# Shaping a minibinder for a DUF3240 family protein

The target is a DUF3240 family protein from Leptothrix ochracea, or possibly one domain of it.

Target sequence: MSATATSVCLNLVLPLAMQDAVVDWLLGHPALQVEFSQHVVSARGPWVRLAPGEEEVQGSATRVQIQLIVERTLAQSITDEMERLFRGADGGYWLTPVERMGAFRVEGQQV

Starting binder, 70 residues: SSFLEEFREAMERFLERNPNFDRLSREDRRERLFEIYFSFQEDDRLDFEELVKLVREFLRYLRAIERAAQ

A model of the two together, with the target as the first chain:
Amino acid sequence: MSATATSVCLNLVLPLAMQDAVVDWLLGHPALQVEFSQHVVSARGPWVRLAPGEEEVQGSATRVQIQLIVERTLAQSITDEMERLFRGADGGYWLTPVERMGAFRVEGQQV
Amino acid sequence: SSFLEEFREAMERFLERNPNFDRLSREDRRERLFEIYFSFQEDDRLDFEELVKLVREFLRYLRAIERAAQ
Repeated sequence: MSATATSVCLNLVLPLAMQDAVVDWLLGHPALQVEFSQHVVSARGPWVRLAPGEEEVQGSATRVQIQLIVERTLAQSITDEMERLFRGADGGYWLTPVERMGAFRVEGQQV
Repeated sequence: SSFLEEFREAMERFLERNPNFDRLSREDRRERLFEIYFSFQEDDRLDFEELVKLVREFLRYLRAIERAAQ
């Protein structure tokens, strides 16, 4: 039984306009001191709502994907609160297990 | 916009008029603020751009309340 087996990668896929609000929320969240990364993605599929014009022509939507590595119960709390805050907005999330993680720099170590 | 001003006024009125607010648990205070938030989130005037602005404004109130509870 591994203690790190409870860590997950929370993946949020959101319209670009939501990015700043979500980042503000994550940075200000009282239970979080998390590292996260973000990048722009092109999203397709039956669940993606396309804006009239260029997105409908291309068949894809521009989104931002935000990734956080957090403990599983915290991830559930984050997603619950996001569902409350952003009810009705396009976007979603999924969790992937984290098999192993580490940092190259270890605080307190002398080299 | 006048929609965000309506929201601010509702939040300020609530905070000014609730004499027992500071005595509520942190979780109860959050739920009371969310009740106001949901009434504005459900408003038909709200489009996506306004929703993002509403969330950002609401988070300012949440942070202020949670910091005061420390």

The site spans two helical stretches of the target and their adjoining loops. Met18, Ala21, Trp25, Leu85 and Phe86 offer nonpolar surface, while Asp20, Asp24, Glu81, Arg84 and Arg87 supply charges. The binder meets them with its second and third helices.

All structures and binding outcomes here come from computation, and none has been measured. Each design makes replacements in the reference, the best binder so far, and is compared with it. Replaced residues always belong to the binder, and the partners they touch belong to the target.

## Design 1

In helix 2, glutamate 31 and glutamate 42, which form salt bridges with target Arg84 and Arg87, both go to aspartate. Glutamine 41, hydrogen-bonded to the Arg84 and Leu85 backbone, goes to valine. In helix 3, phenylalanine 48, resting on Pro15, Ala17 and Met18, goes to glutamine.

If these replacements are engineered into the binder, the target is predicted to find it a far tighter partner. This becomes the reference.

Both salt bridges survive, and Val41 lies against Arg87. Gln48 hydrogen-bonds to the backbone of target Gly88 and Asp90, while binder Leu51 gains Met18, Gly88 and Ala89. Engaging this loop plausibly helps, though no single replacement can take the credit.

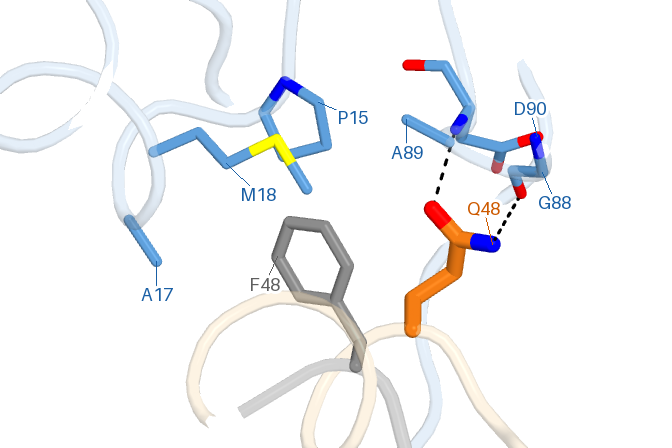
Phenylalanine 48 (gray) to glutamine (orange), with target Pro15, Ala17, Met18, Gly88, Ala89 and Asp90 in blue. Only one of the repeated predictions is pictured each time, with dashes for its possible hydrogen bonds; the discussion ignores those that don't recur across predictions.

## Design 2

The replacements are aspartate 42 to serine and leucine 59 to tyrosine. The aspartate pairs with target Arg87, and the leucine, in helix 3, nestles against Ala21, Trp25 and Leu85.

For this pair, predicted binding is far lower, and the reference stays.

No reliable bound arrangement emerges. Tyrosine may be too bulky for the leucine's place, and serine gives up a complementary charge.

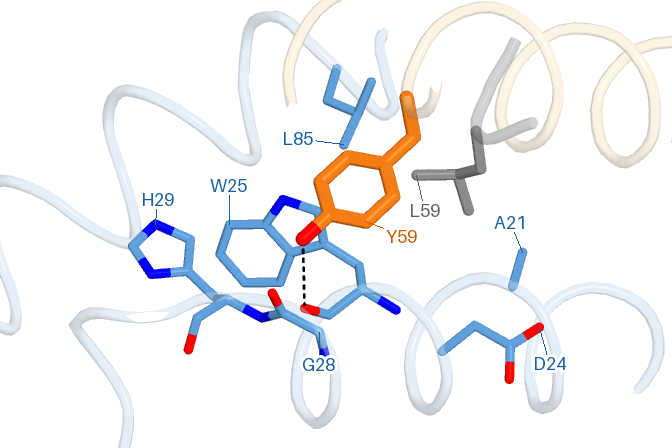
Leucine 59 to tyrosine, with target Ala21, Asp24, Trp25 and Leu85.

## Design 3

We change phenylalanine 38 to glutamate and arginine 67 to glutamate. The ring lies along target Arg84 and Arg87, whereas Arg67 has no lasting contact.

Here is what the pair does: it raises predicted affinity, and both replacements are carried forward.

Glu38 forms a salt bridge with Arg84, and Glu67 remains without a partner. An acid suits this basic patch, but the binder's more negative overall charge could also contribute.

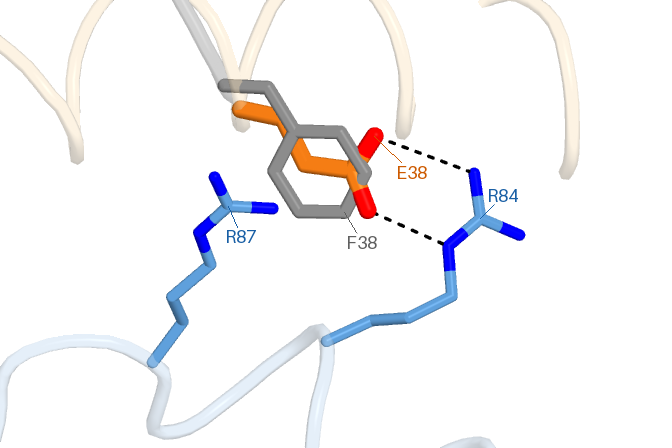
Phenylalanine 38 to glutamate, with target Arg84 and Arg87.

## Design 4

Phenylalanine 21, a loop residue with no stable partner, goes to isoleucine. Valine 52, which touches target Ala17 and Met18 from helix 3, goes to tyrosine.

This variant is predicted to be affinity-lowering and is set aside.

Tyr52 adds Pro15, but binder Gln48 loses its packing against Ala89 and Asp90. The large ring may disturb the nearby loop contacts, although an indirect effect of Ile21 is possible.

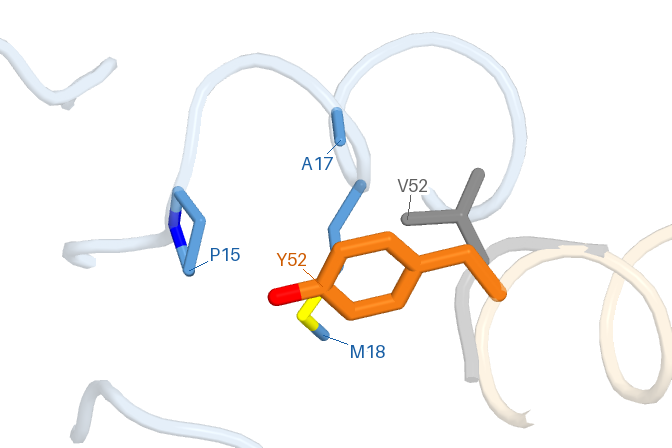
Valine 52 to tyrosine, with target Pro15, Ala17 and Met18.

## Design 5

The replacements are tyrosine 37 to lysine and glutamine 48 to tyrosine. Tyr37 rests on target Leu85 and hydrogen-bonds to its backbone, while Gln48 holds the loop from Gly88 to Asp90.

With these built in, the target is expected to find the binder a far looser partner. Neither is kept.

The binder cannot be placed with confidence. Probably the loss of two side chains suited to backbone hydrogen bonds matters, as may a charge beside nonpolar Leu85.

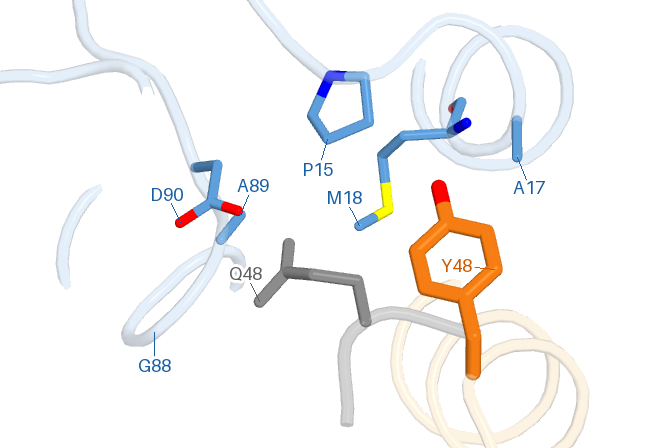
Glutamine 48 to tyrosine, overlaid on the earlier design's pose, with target Pro15, Met18, Gly88 and Asp90.

## Design 6

In helix 2, phenylalanine 34, covering target Glu81, Arg84 and Leu85, goes to isoleucine, and glutamate 38, paired with Arg84, goes to arginine. In helix 3, leucine 59, against Trp25 and Leu85, goes to glutamate, and glutamate 66, against Pro30, goes to aspartate.

For this set, computed binding is far lower, so the reference holds.

The complex is too uncertain to read contacts from. Burying a charge at position 59 and removing the ring at 34 are both plausible costs.

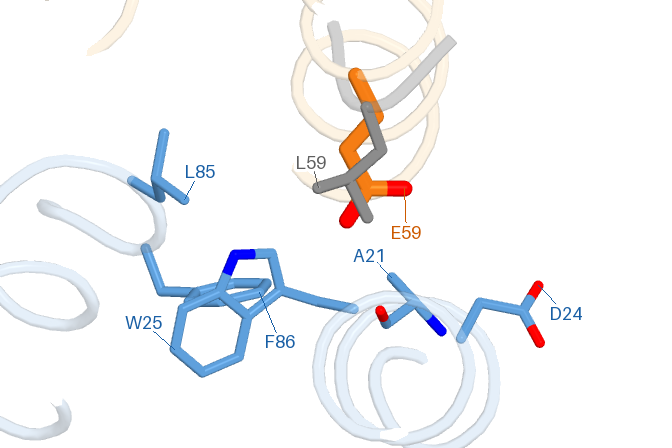
Leucine 59 to glutamate, with target Ala21, Asp24, Trp25, Leu85 and Phe86.

## Design 7

We change glutamine 48 to asparagine and valine 52 to tyrosine. The glutamine bonds to the backbone of target Gly88 and Asp90, and the valine meets Ala17 and Met18.

Here is what this does to the binder: it sharply lowers modelled affinity. The design is dropped.

Asn48 only grazes Ala89 and Asp90, Tyr52 keeps the valine's partners, and binder Leu51 loses Met18 and Gly88. Design 4 also carries Tyr52 and suffers less, which suggests that asparagine, one carbon shorter, cannot reach the loop backbone.

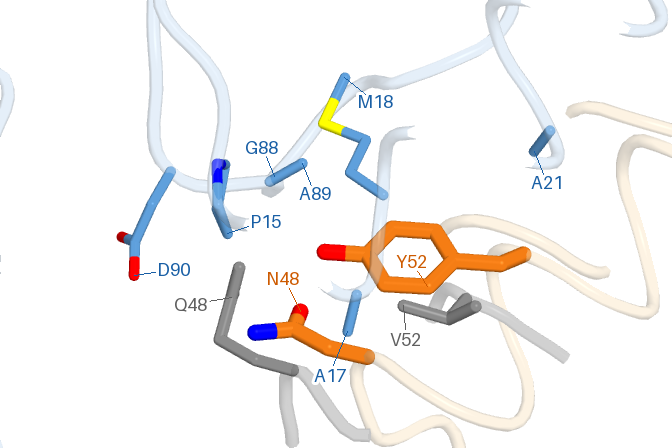
Valine 52 to tyrosine and glutamine 48 to asparagine, with target Ala17, Met18, Gly88, Ala89 and Asp90.

## Design 8

Glutamate 38, salt-bridged to target Arg84, goes to asparagine. Arginine 63, which just brushes Asp24 from helix 3, goes to tryptophan.

The prediction classes this variant as affinity-lowering, and the reference is unchanged.

Asn38 makes only glancing contact with Arg84 and Arg87, and Trp63 settles on Gly28. Either the lost charge pair or the bulky ring could be responsible.

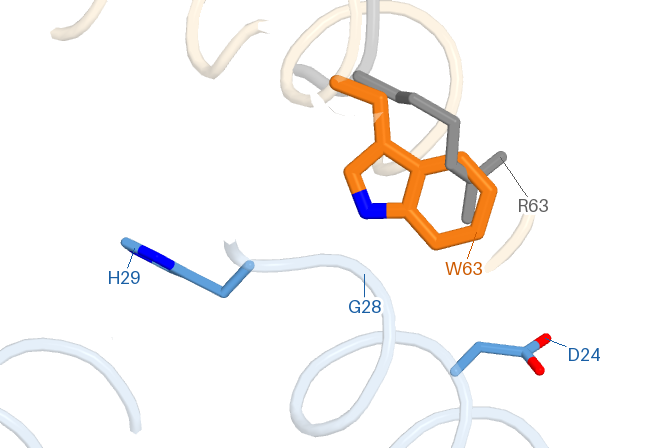
Arginine 63 to tryptophan, with target Asp24, Gly28 and His29.

## Design 9

The replacements are phenylalanine 34 to valine and glutamate 66 to leucine. The ring spans target Glu81, Arg84 and Leu85, and the glutamate leans on Pro30.

If both are introduced, the target is predicted to find a much looser partner. Neither goes forward.

Val34 hardly reaches Arg84 and Leu85, Leu66 has no regular partner, and binder Asp31 and Arg56 lose their salt bridges. Valine likely leaves a gap where the ring lay.

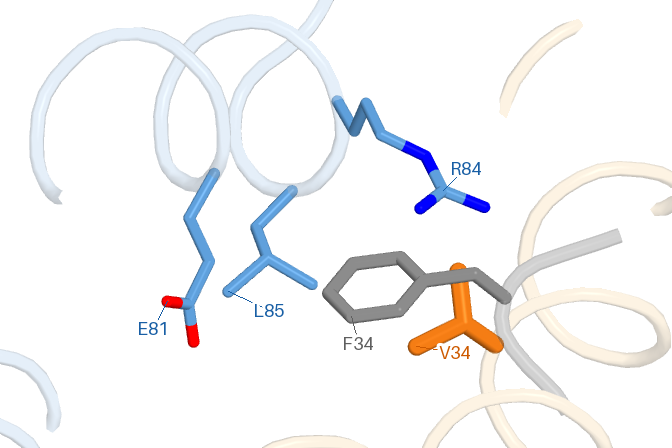
Phenylalanine 34 to valine, with target Glu81, Arg84 and Leu85.

## Design 10

Phenylalanine 34, on target Glu81, Arg84 and Leu85, goes to alanine, and glutamate 35, skimming Arg84, goes to arginine. Aspartate 42, paired with Arg87, goes to glutamine, and valine 55, on Met18 and Leu85, goes to leucine.

For this combination, expected binding is much lower, and the reference stands.

Leu55 reaches Ala21, Leu85 and Phe86, but Ala34 and Arg35 hold nothing steadily, and Gln42 touches Arg87 without a salt bridge. Losses along helix 2 seem to outweigh any added packing from helix 3.

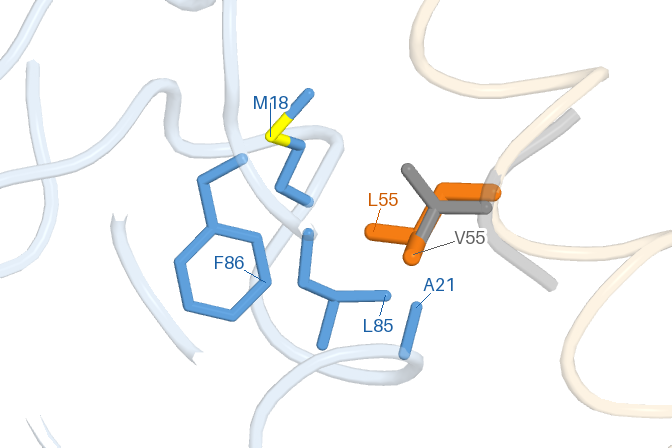
Valine 55 to leucine, with target Met18, Ala21, Leu85 and Phe86.

## Design 11

We change arginine 30 to tyrosine and valine 55 to isoleucine. The arginine, in helix 2, pairs with target Glu81, and the valine contacts Met18 and Leu85.

Here is what these replacements do: they raise computed affinity, making this the new reference.

Tyr30 hydrogen-bonds to Trp25 and rests on Glu81, while Ile55 meets Met18 and Phe86. Binder Arg26 gains a hydrogen bond to His29, though Arg56 loses its bridge to Asp24. New hydrogen bonds and slightly fuller nonpolar packing may both contribute.

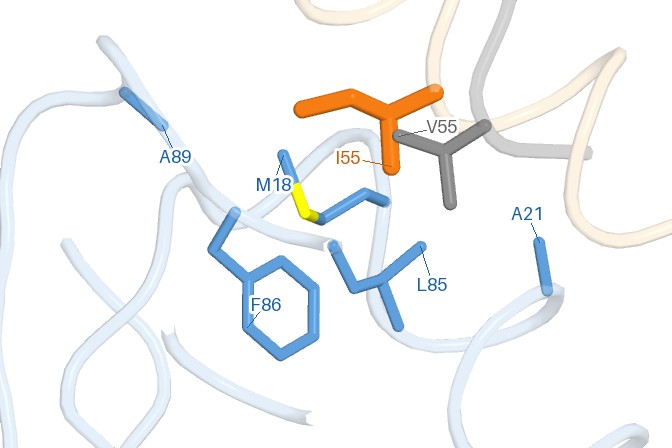
Valine 55 to isoleucine, with target Met18, Ala21, Leu85 and Phe86.

## Design 12

Phenylalanine 34, now lying on target Arg84 and Leu85, goes to aspartate. Arginine 63, hydrogen-bonded to the Asp24 backbone, goes to histidine.

This variant is modelled as strongly affinity-lowering and is discarded.

His63 preserves the backbone bond, but Asp34 makes no lasting contact, and binder Glu38 loses its bridge to Arg84. The missing aromatic surface is the likelier cause.

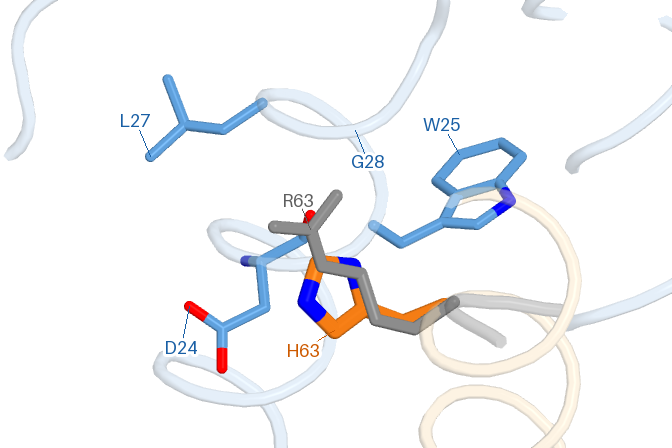
Arginine 63 to histidine, with target Asp24, Trp25, Leu27 and Gly28.

## Design 13

The replacements are arginine 26 to glutamate and arginine 63 to leucine. Arg26 hydrogen-bonds to target His29 and touches Pro30, while Arg63 bonds to the Asp24 backbone.

With this pair engineered in, the target is expected to find a looser partner. The reference remains.

Glu26 scarcely meets Pro30, Leu63 rests on Asp24, and binder Tyr30 loses its bond to Trp25. The cost plausibly comes from losing these neighbouring hydrogen bonds.

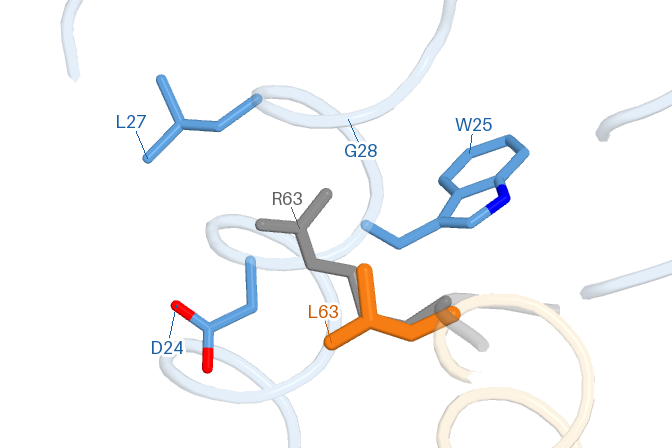
Arginine 63 to leucine, with target Asp24, Trp25, Leu27 and Gly28.

## Design 14

Phenylalanine 34, against target Arg84 and Leu85, goes to leucine. Leucine 59, seated among Ala21, Val22, Trp25 and Leu85, goes to aspartate.

For these two, predicted binding is far lower, and neither is retained.

Leu34 keeps only Arg84, and Asp59 sits close to the equally negative Asp24. Charge repulsion probably compounds the loss of nonpolar packing at both positions.

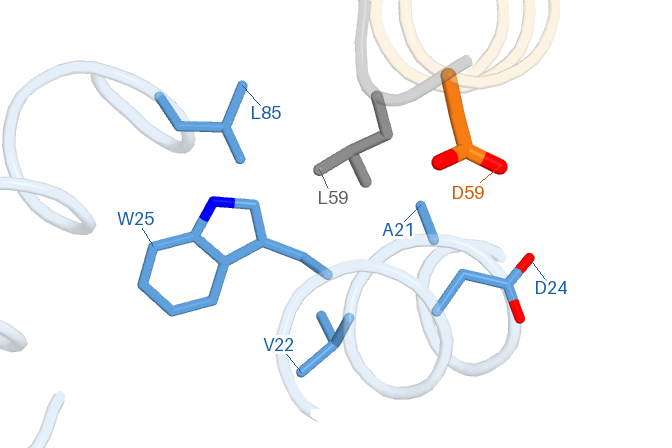
Leucine 59 to aspartate, with target Ala21, Val22, Asp24, Trp25 and Leu85.

## Design 15

We change glutamate 38 to lysine and arginine 63 to leucine. The old residues make a salt bridge with target Arg84 and a backbone hydrogen bond with Asp24, respectively.

Here is what the pair does: it keeps predicted affinity about the same. The reference is not replaced.

Lys38 has no stable partner, Leu63 lies on Asp24, and binder Val41 regains Arg87. The Glu38 bridge thus appears dispensable here. Since Leu63 is tolerated in this design, the loss in design 13 more likely traces to position 26.

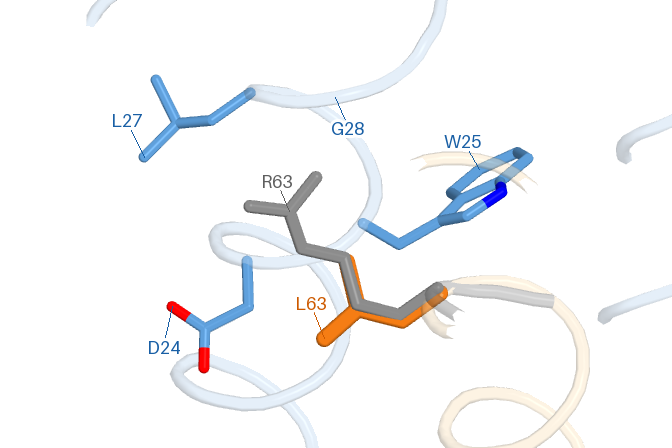
Arginine 63 to leucine, with target Asp24, Trp25, Leu27 and Gly28.

## Design 16

In helix 3, phenylalanine 58, touching target Leu85, goes to tyrosine. Leucine 59, contacting Ala21, Val22, Trp25 and Leu85, goes to threonine.

The prediction marks this variant as strongly affinity-lowering, so it is left behind.

Tyr58 still meets Leu85, whereas Thr59 touches Ala21, Asp24 and Trp25 but misses Val22 and Leu85. Threonine may be too short and polar to span both target helices, though the new hydroxyl at 58 could also cost something.

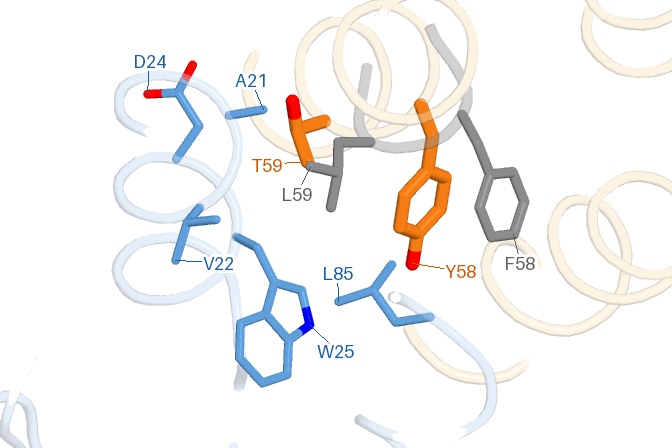
Leucine 59 to threonine and phenylalanine 58 to tyrosine, with target Ala21, Val22, Trp25 and Leu85.

## Design 17

Arginine 26, on target His29 and Pro30, goes to lysine, and aspartate 31, paired with Arg84, goes to glutamate. Phenylalanine 34, on Arg84 and Leu85, goes to methionine, and valine 52, on Pro15, Ala17 and Met18, goes to isoleucine.

If all are built in, the target is predicted to find a looser partner. None is kept.

Glu31, Met34 and Ile52 retain their predecessors' partners, but Lys26 loses steady contact, and binder Tyr30 switches its hydrogen bond from Trp25 to Glu81. As in design 13, losing the arginine's guanidinium group may unsettle this edge.

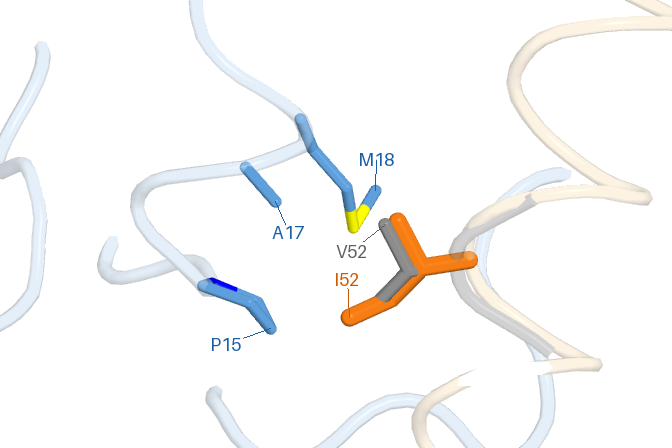
Valine 52 to isoleucine, with target Pro15, Ala17 and Met18.

## Design 18

The replacements are phenylalanine 34 to aspartate and glutamate 66 to arginine. The ring covers target Arg84 and Leu85, and the glutamate lies against Gly28 and His29.

For this pair, modelled binding is far lower, leaving the reference in place.

Asp34 bridges to Arg84, and Arg66 bonds to the Gly28 backbone and adds Pro30. Yet position 34 leaves Leu85, binder Glu38 loses its bridge, and binder Arg26 and Tyr30 lose hydrogen bonds. New polar contacts apparently cannot substitute for the ring.

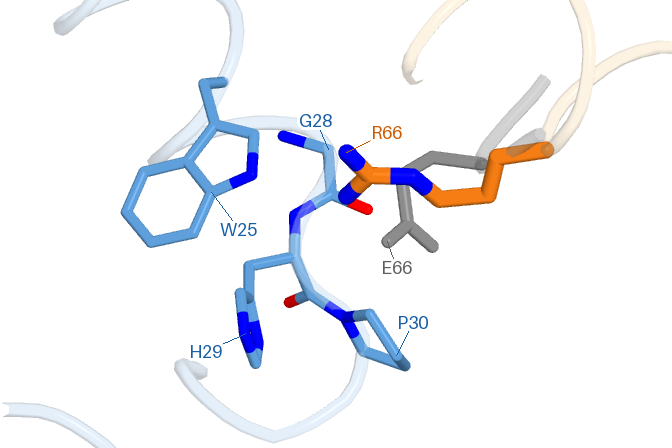
Glutamate 66 to arginine, with target Trp25, Gly28, His29 and Pro30.

## Design 19

Arginine 26, on target His29 and Pro30, goes to leucine, and tyrosine 37, bonded to the Leu85 backbone, goes to phenylalanine. Arginine 56, which pairs with Asp20, bonds to the Ala17 backbone and touches Met18 and Ala21, goes to tyrosine. Phenylalanine 58, on Leu85, goes to isoleucine.

This variant is computed to be strongly affinity-lowering and is not adopted.

Leu26 has no steady partner, Phe37 meets Leu85 without a hydrogen bond, and Ile58 only skims it. Tyr56 rests on Asp20 and bonds to the Ala21 backbone, but cannot form a salt bridge. Several losses probably add up.

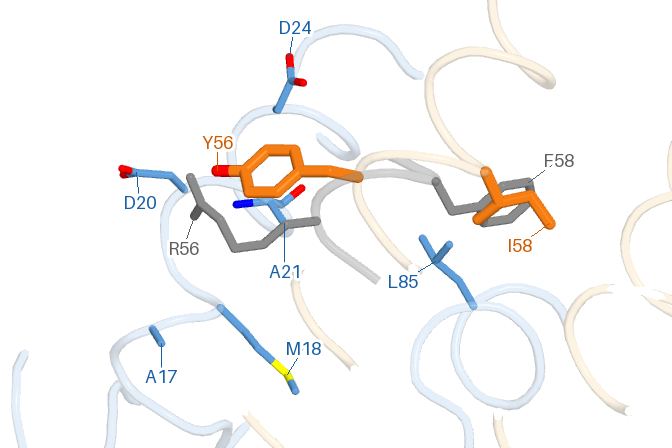
Arginine 56 to tyrosine and phenylalanine 58 to isoleucine, with target Ala17, Asp20, Ala21 and Leu85.

## What this target wants from a binder

Design 11 is the best overall, with a confidently modelled interface and far better predicted binding than the start. It accumulates the replacements of designs 1, 3 and 11.

Final binder: SSFLEEFREAMERFLERNPNFDRLSREDRYDRLFEIYESFVDDDRLDQEELVKLIREFLRYLRAIEEAAQ

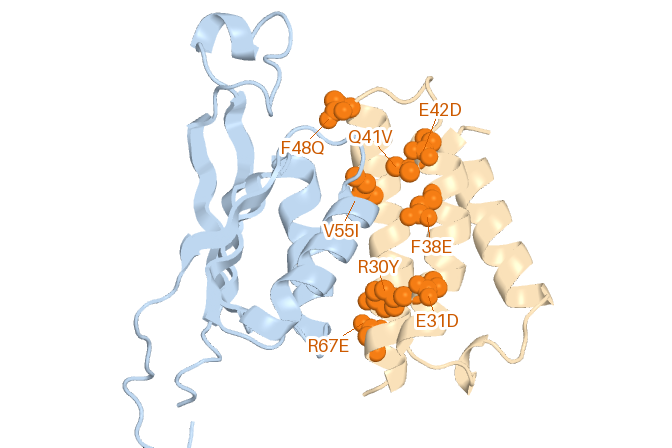
The final complex, with the target pale blue, the binder pale orange and side chains that differ from the start as orange spheres.

The predictions favor a nonpolar centre, with binder Phe34, Tyr37, Phe58 and Leu59 gathered around target Leu85. Leu59 also reaches Trp25, while the compact binder residues Val52 and Ile55 cover Met18. An aromatic ring at 34 and leucine at 59 have the most consistent support: every design replacing either fares worse, although always alongside other replacements.

Around that centre, they favor hydrogen-bonding side chains with enough reach: Gln48 to the Gly88 and Asp90 backbone, Tyr37 to the Leu85 backbone, Tyr30 to Trp25 and Arg26 to His29. Binder acids at 31 and 42 complement target Arg84 and Arg87, and binder Arg56 complements Asp20. Positions 38 and 63 appear more forgiving.

The predictions argue against shrinking or charging binder position 34, placing polar or bulky groups at 59, shortening 48 and putting a large ring at 52. They also suggest that an extra polar contact at the edge is a poor trade for packing at the centre.